The target is a PqqD family peptide chaperone of the HPr-rel-A system from Sphingobium. Its binding site spans several strands and the neighboring loops and helices.

Target sequence: MKAGEARAYVRCADDESIWRELDGLNLVFHRPSGLTHMLTSPLPEICAALDNQPVTAATLLERLSARFDLGEEGDALAALEAHLAELAALGLIGSQPCAIA

Starting minibinder, 74 residues: QTYSTKEYKIEKDYPYNKPITIIPGEPITVRTEIEKDKQTIYLEDEDGNTAIVTFTRKGDTVTANLRKTFLLNQ

Folding the sequences together gives this model.
């Protein structure tokens, strides 16, 4: 990934995954990989905050901060971006390059 | 301290034919025990809160038993 290039993240199509909630823990079956993952917080909340319009991690952090006490330090943004990258690598969310504003 | 136990049925269209992988969000310790028709997952966070999730397959049905211990909020 080039320095200065930001990424945008987007919810995957609804038919790619089957989600089941177990009291704050979530199971997701990812149809393309055939794997079932169990996600712990805040990963299900991150996925739920995405929609079909791609957004940067910074924008997503603002959305999450309105609902959850995440702190305001750069540590929260870095942690969020690491989570987004991991979710995207598993195919559970979409990821695309975007122009840096 | 308190705990809760809940059971969930996962219907036959949920393909529990491979071990479940765990993707931790916050830093947690994960330990997994896998048997023929049973997978037990032990989770513990930095505050000592624990969860034990047991997936049991019987025929085409998977039952998940979740047992959580709460010392502090998540």
């Amino acid at each position: 990934m080039k320095a200065g290039e930001a990424r945008a993240y987007v919810r995957c199509a609804d038919d790619e995954s089957i989600w089941r909630e177990l009291d704050g823990l979530n199971l997701v079956f990812h149809r393309p990989s055939g794997l079932t993952h169990m996600l712990t917080s805040p990963l299900p909340e991150i996925c739920a905050a995405l929609d079909n319009q791609p957004v940067t991690a910074a924008t997503l952090l603002e959305r999450l901060s309105a609902r959850f006490d995440l702190g305001e330090e750069g540590d929260a943004l870095a942690a969020l971006e690491a989570h987004l990258a991991e979710l995207a690598a598993l195919g559970l969310i979409g990821s695309q390059p975007c122009a840096i504003a | 301290q308190t705990y809760s136990t809940k059971e969930y049925k996962i219907e036959k269209d949920y393909p529990y034919n491979k071990p479940i992988t765990i993707i931790p969000g916050e830093p947690i310790t994960v330990r997994t025990e896998i048997e023929k028709d049973k997978q037990t997952i032990y989770l513990e966070d930095e505050d000592g809160n624990t969860a034990i999730v047991t997936f049991t397959r019987k025929g085409d049905t998977v039952t998940a038993n979740l047992r959580k211990t709460f010392l502090l909020n998540q």

All structures and outcomes here come from computation, and none has been checked by experiment. Each variant mutates the incumbent, the best binder so far. Residues belong to the binder unless marked as the target's.

## Variant 1

What follows from Y to F at position 14 and I to V at 22?

Prediction: A gain, and both mutations carry forward. Loop residue Y14 meets only target T36, whereas F14 also reaches target I18, R20, L27 and F29. Dropping the hydroxyl may suit this largely nonpolar patch, though that mutation is not isolated. The smaller V22 only grazes target M38.

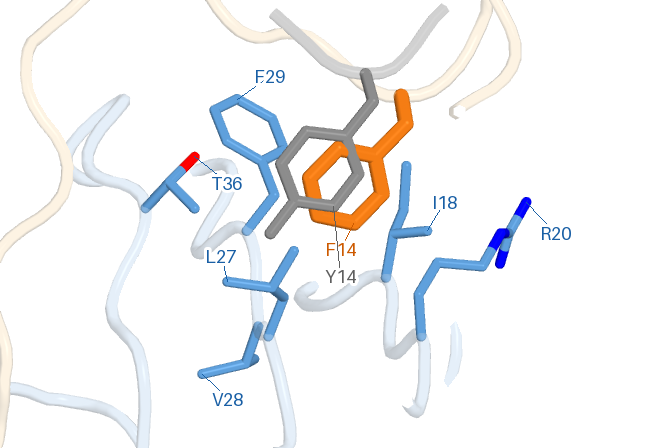
Y to F at 14 near target I18, L27 and F29, with the old side chain gray, the new orange and target residues blue. Throughout, dashed lines are the polar contacts of just the one model drawn; some don't hold up in repeat predictions, and the text doesn't count them.

## Variant 2

How do I to N at position 20 and I to Y at 28 fare?

Prediction: Weaker binding is expected. Loop residue I20 covers target L27, T36, H37 and M38, where polar asparagine may fit poorly; I28 merely brushes target T40. The variant has no reliable pose to confirm this.

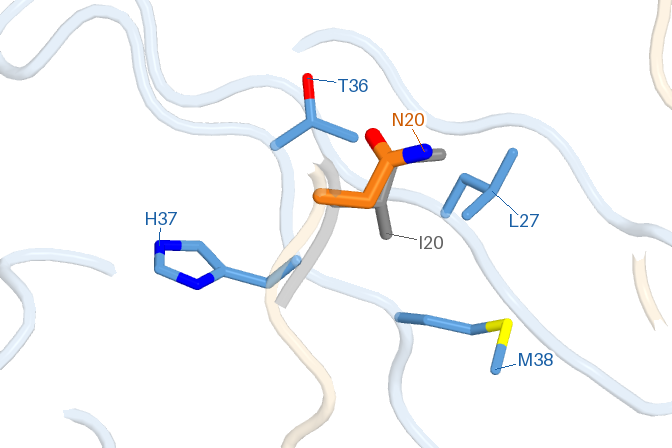
I to N at 20, beside target L27, T36, H37 and M38.

## Variant 3

What about T to Q at position 21 with P to L at 24?

Prediction: A loss. Strand residue 21 keeps its backbone pairing with target T36 and M38 but loses its hydrogen bond to target H37, a plausible cause. L24, like the proline, makes only glancing contact.

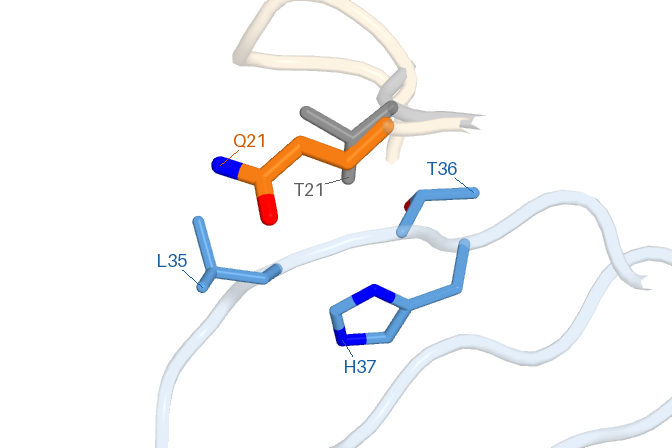
T to Q at 21, beside target L35, T36 and H37.

## Variant 4

What comes of K to N at position 6, P to L at 19, I to F at 23 and E to L at 26?

Prediction: A large loss, with no dependable pose. Phenylalanine may crowd the space I23 fills among target H37, L39, L43 and L90, and neutral N6 cannot keep the salt bridge to target D23.

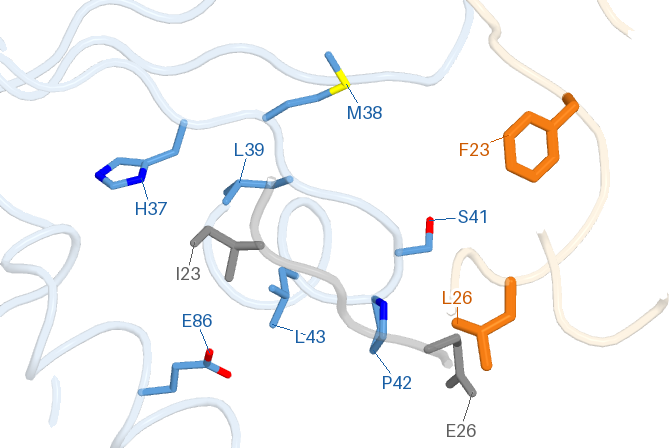
I to F at 23 and E to L at 26, overlaid on the incumbent's pose near target L39, P42 and L43.

## Variant 5

How does binding respond to F to Y at position 14 and I to P at 23?

Prediction: It is modelled as far weaker, and the binder's placement is uncertain. Proline lacks the amide hydrogen that I23 uses in pairing with the target strand at M38 and T40. It is the likelier culprit, since the starting design accommodates Y14.

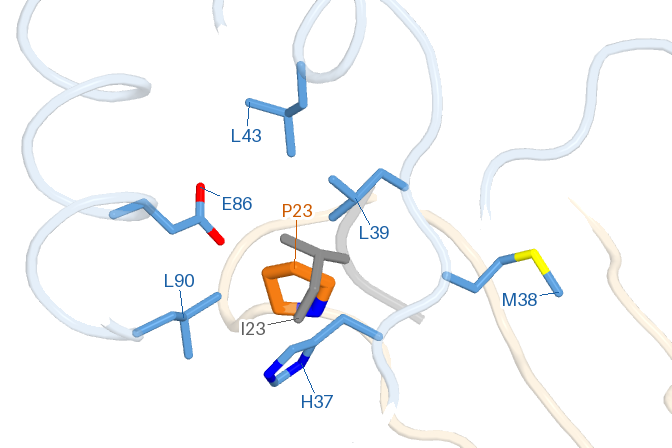
I to P at 23, beside target M38, L39 and L43.

## Variant 6

What happens with F to R at position 14, V to M at 22, I to Y at 23 and F to Y at 55?

Prediction: A large loss. No trustworthy pose emerges, but charge or hydroxyls at three nonpolar contacts could be costly to bury. One is strand residue F55, which lies against target L22, L27 and M38.

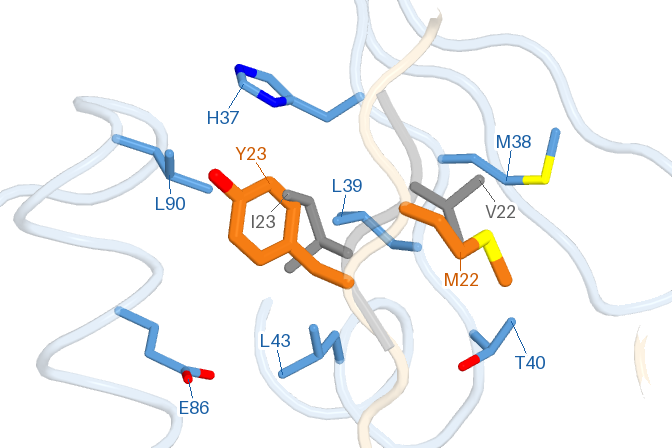
I to Y at 23 and V to M at 22, near target H37, M38 and L39.

## Variant 7

Where do F to T at position 14, V to L at 22, P to M at 24 and E to S at 26 lead?

Prediction: To a large loss and an unsettled pose. Threonine is probably too small to replace the ring against target I18, L27 and F29, although the other mutations may contribute.

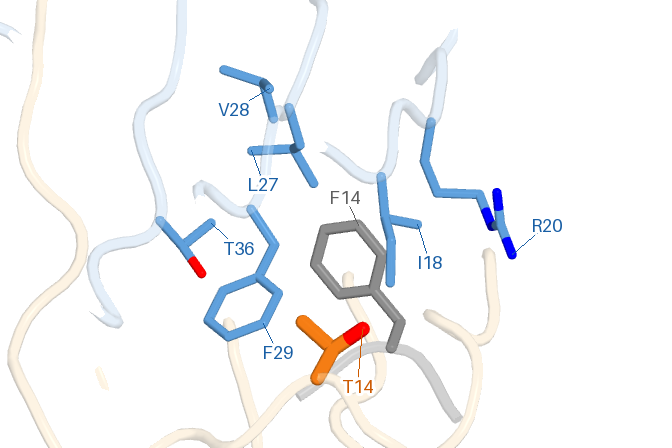
F to T at 14, beside target I18, L27 and F29.

## Variant 8

What about K to E at position 6, I to M at 23, G to A at 25 and K to M at 68?

Prediction: The variant is expected to bind more weakly. Both lysine salt bridges to target D23 vanish, and E6 puts a like charge beside it. M23 loses the backbone bond to target T40. New packing of A25 against target P42 apparently cannot compensate.

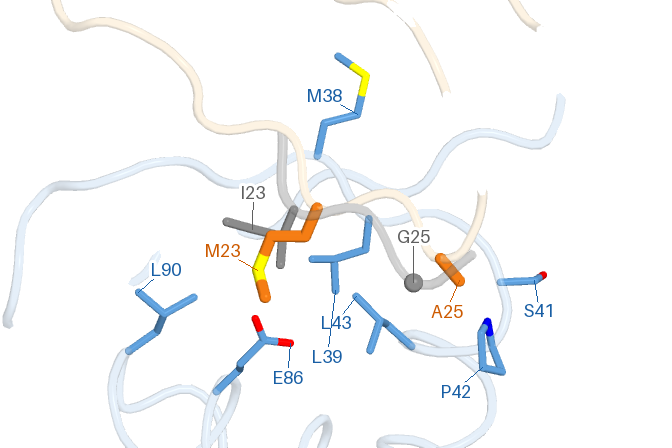
I to M at 23 and G to A at 25, near target L39, P42 and L43.

## Variant 9

How do F to Y at position 14, P to Y at 15, I to Y at 20 and I to T at 28 fare?

Prediction: A large loss. Three tyrosines may overcrowd the loop that rests on target F29 and T36, though no credible pose is available to check.

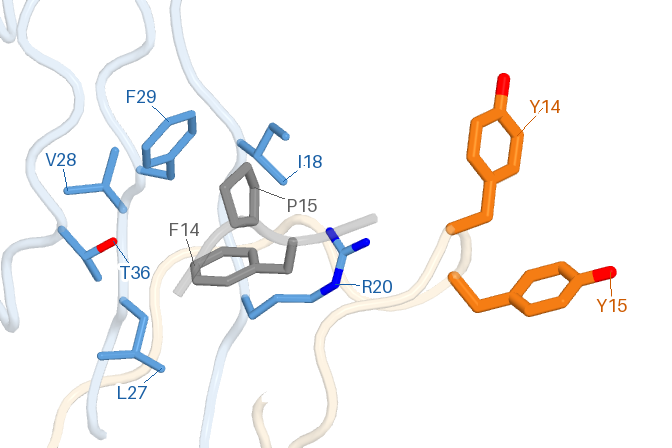
F to Y at 14 and P to Y at 15, overlaid on the incumbent's pose near target F29 and T36.

## Variant 10

What follows from Y to R at position 8 and I to H at 41?

Prediction: Far weaker binding is computed, without a firm pose. Y8 lies against target L22 and hydrogen-bonds to the backbone of target D23, a role arginine may fill poorly. I41 scarcely reaches target M38, so histidine might instead disturb the binder's own sheet.

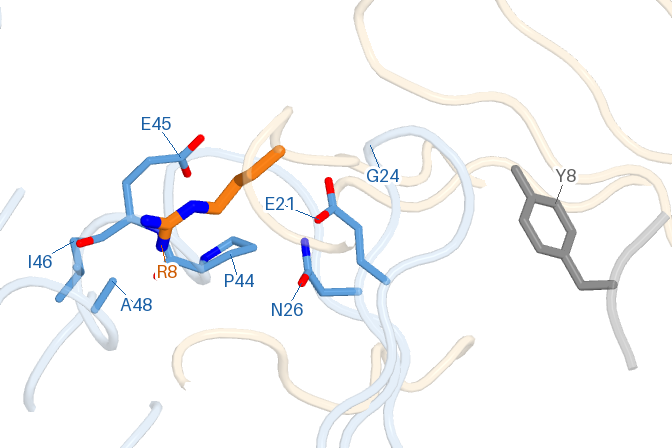
Y to R at 8, overlaid on the incumbent's pose, with target E21, G24 and N26.

## Variant 11

What comes of Y to V at position 16 and E to G at 26?

Prediction: A large gain, making this the incumbent. Both new loop residues only skim the target, and G26 gives up a backbone bond to target S41, so their contacts do not explain it. Elsewhere I10, F14 and V22 gain packing against target L22, W19 and M38 respectively, while some other contacts lapse.

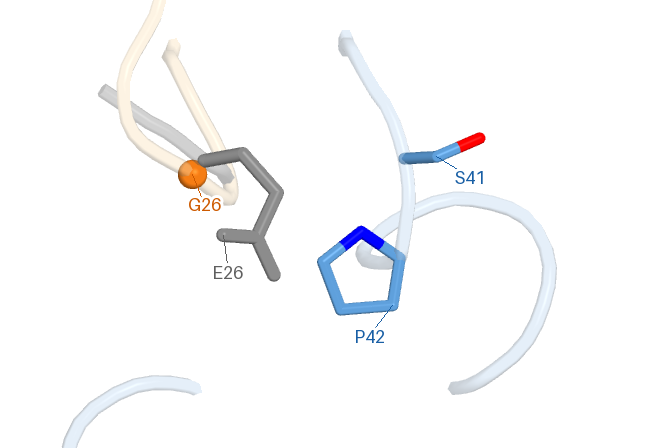
E to G at 26, beside target S41 and P42.

## Variant 12

What happens with K to R at position 6, N to D at 17, P to V at 19 and V to N at 22?

Prediction: A large loss, with the pose in doubt. Of the replaced residues only V22 packs firmly, against target M38, so a polar amide facing that methionine is a reasonable suspect.

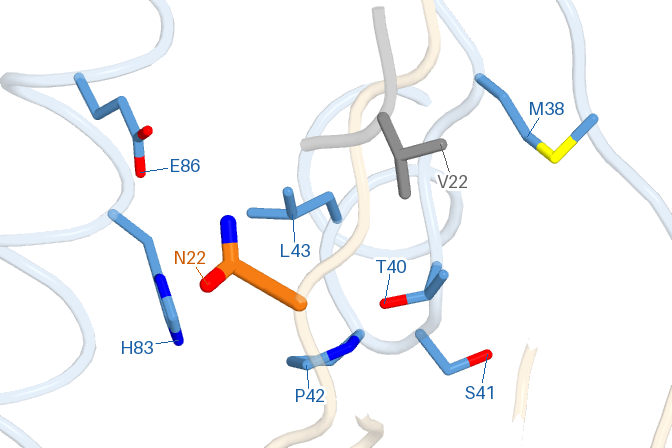
V to N at 22, overlaid on the incumbent's pose near target M38 and T40.

## Variant 13

How does binding respond to Y to L at position 8 and I to L at 23?

Prediction: It is expected to be far weaker. L8 trades contact with target D23 for target R20. L23 keeps the backbone pairing but loses target L43, suggesting that shape matters as well as hydrophobicity. Either mutation could be responsible.

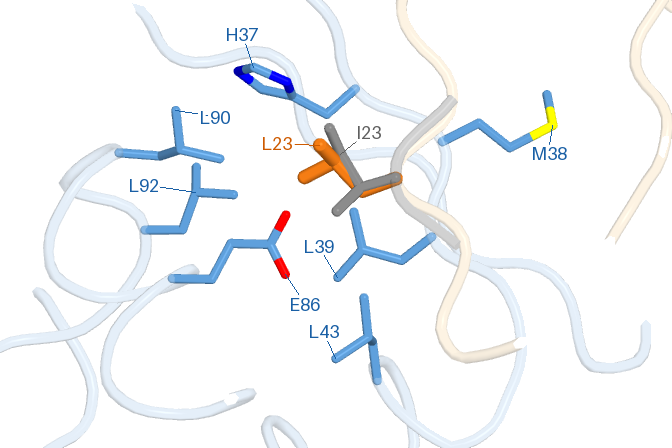
I to L at 23, beside target H37, L39, L43 and L90.

## Variant 14

Where do I to M at position 10, K to L at 12, G to Y at 26 and I to Q at 28 lead?

Prediction: The variant is modelled to bind more tightly and becomes the incumbent. M10 adds contact with target R20, and L12 finds a nonpolar partner in target L27, where lysine had no steady contact. Y26 bonds to the backbone of target S41 and rests on target P42, while Q28 hydrogen-bonds to target T40.

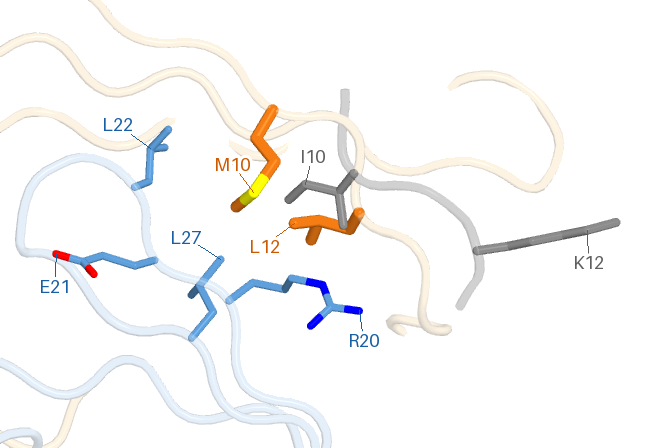
I to M at 10 and K to L at 12 near target R20, L22 and L27, with the old binder overlaid on the new pose.

## Variant 15

What about M to I at position 10 with Y to G at 26?

Prediction: Essentially no change, so the incumbent stays. These reversions shed packing on target R20 and P42 and the bond to target S41, while G25 gains a hydrogen bond to target H83. The previous gain therefore probably rests on L12, Q28 or both.

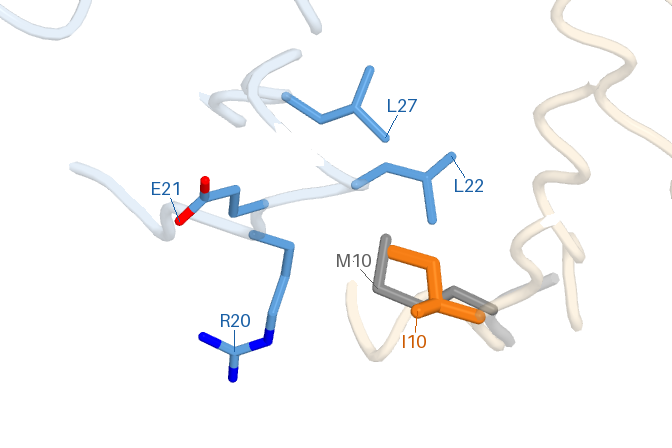
M to I at 10, beside target R20 and L22.

## Variant 16

How do Y to H at position 8, M to H at 10, L to I at 12 and Y to M at 26 fare?

Prediction: A loss. H8 leaves target L22, H10 leaves target R20, I12 hardly reaches target L27, and M26 drops the bond to target S41. Thinner cover of the two target leucines may be the cause.

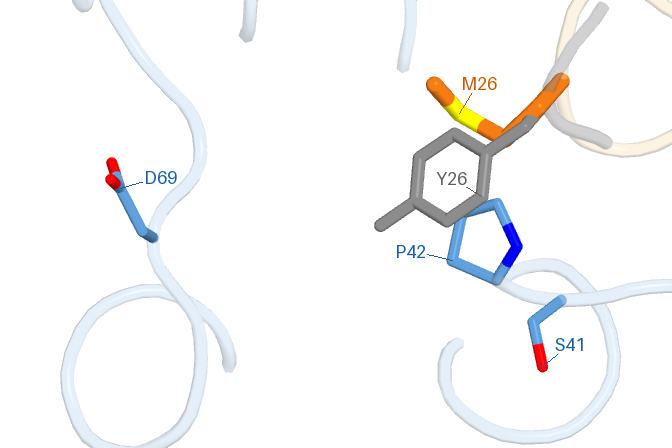
Y to M at 26, beside target S41 and P42.

## Variant 17

What follows from V to M at position 22, Y to F at 26, L to F at 43 and K to M at 68?

Prediction: Weaker binding is expected, even though M22 and F43 add packing against target T40 and L25 respectively. Uncharged M68 loses the salt bridge and hydrogen bond to target D23, and F26 the bond to target S41, which may outweigh those additions.

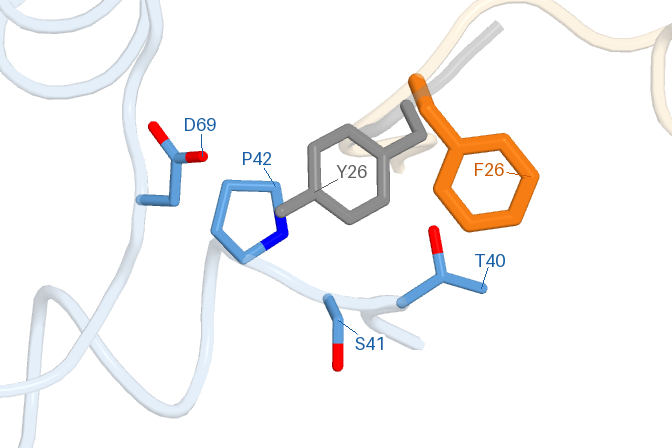
Y to F at 26, beside target T40, S41 and P42.

## Variant 18

What comes of D to E at position 13 and P to W at 19?

Prediction: A loss. Loop residue D13 forms a salt bridge with target R20 that the longer glutamate does not hold, so geometry seems to matter as well as charge. W19, despite its bulk, still only grazes target T36.

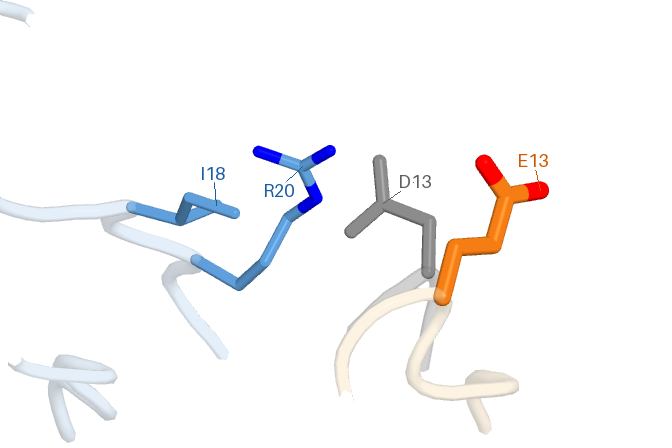
D to E at 13, beside target I18 and R20.

## Variant 19

What happens with Y to V at position 8 and Y to G at 26?

Prediction: No appreciable change, and the incumbent remains. V8 keeps packing against target L22, but the tyrosines' hydrogen bonds to target D23 and S41 disappear. A salt bridge from K6 to target D23 and a bond from G25 to target H83 may compensate.

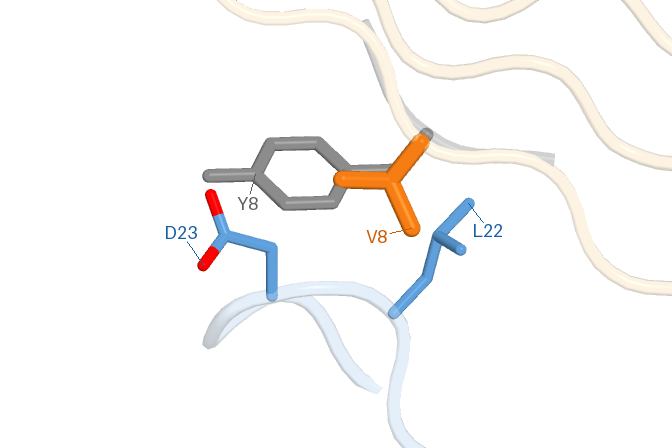
Y to V at 8, beside target L22 and D23.

## What the target wants

The best design is variant 14, which also carries the mutations at 14 and 22 from variant 1 and at 16 from variant 11. It is predicted to bind far more tightly than the start, with a confidently modelled interface.

Final sequence: QTYSTKEYKMELDFPVNKPITVIPGYPQTVRTEIEKDKQTIYLEDEDGNTAIVTFTRKGDTVTANLRKTFLLNQ

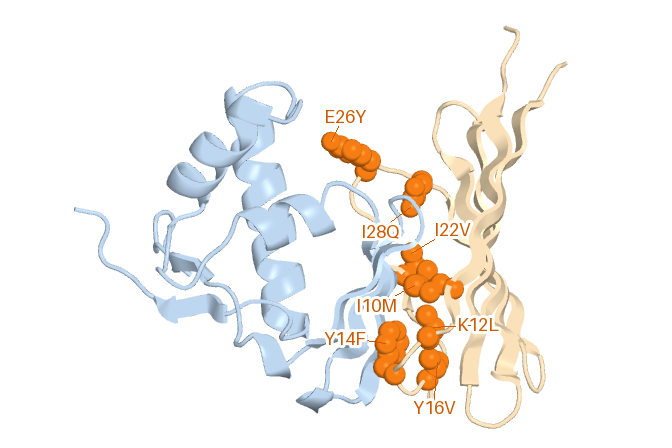
The final complex, with the target pale blue, the binder pale orange and side chains that differ from the start as orange spheres.

The predictions favor a binder strand at positions 21 to 23 that pairs with target T36, M38 and T40. It carries threonine at 21 for target H37, a small nonpolar residue at 22 for target M38, and isoleucine at 23 for target L43 and L90. Around it they favor nonpolar packing from positions 8, 12, 14, 20 and 55, with polar links from D13, Q28 and K68 to target R20, T40 and D23 respectively. Position 10 accepts isoleucine or methionine, and 26 glycine or tyrosine.

The predictions disfavor replacing I23, placing polar side chains at 14, 20 or 22, and removing positive charge near target D23, although each of these lessons comes from mutations made in combination.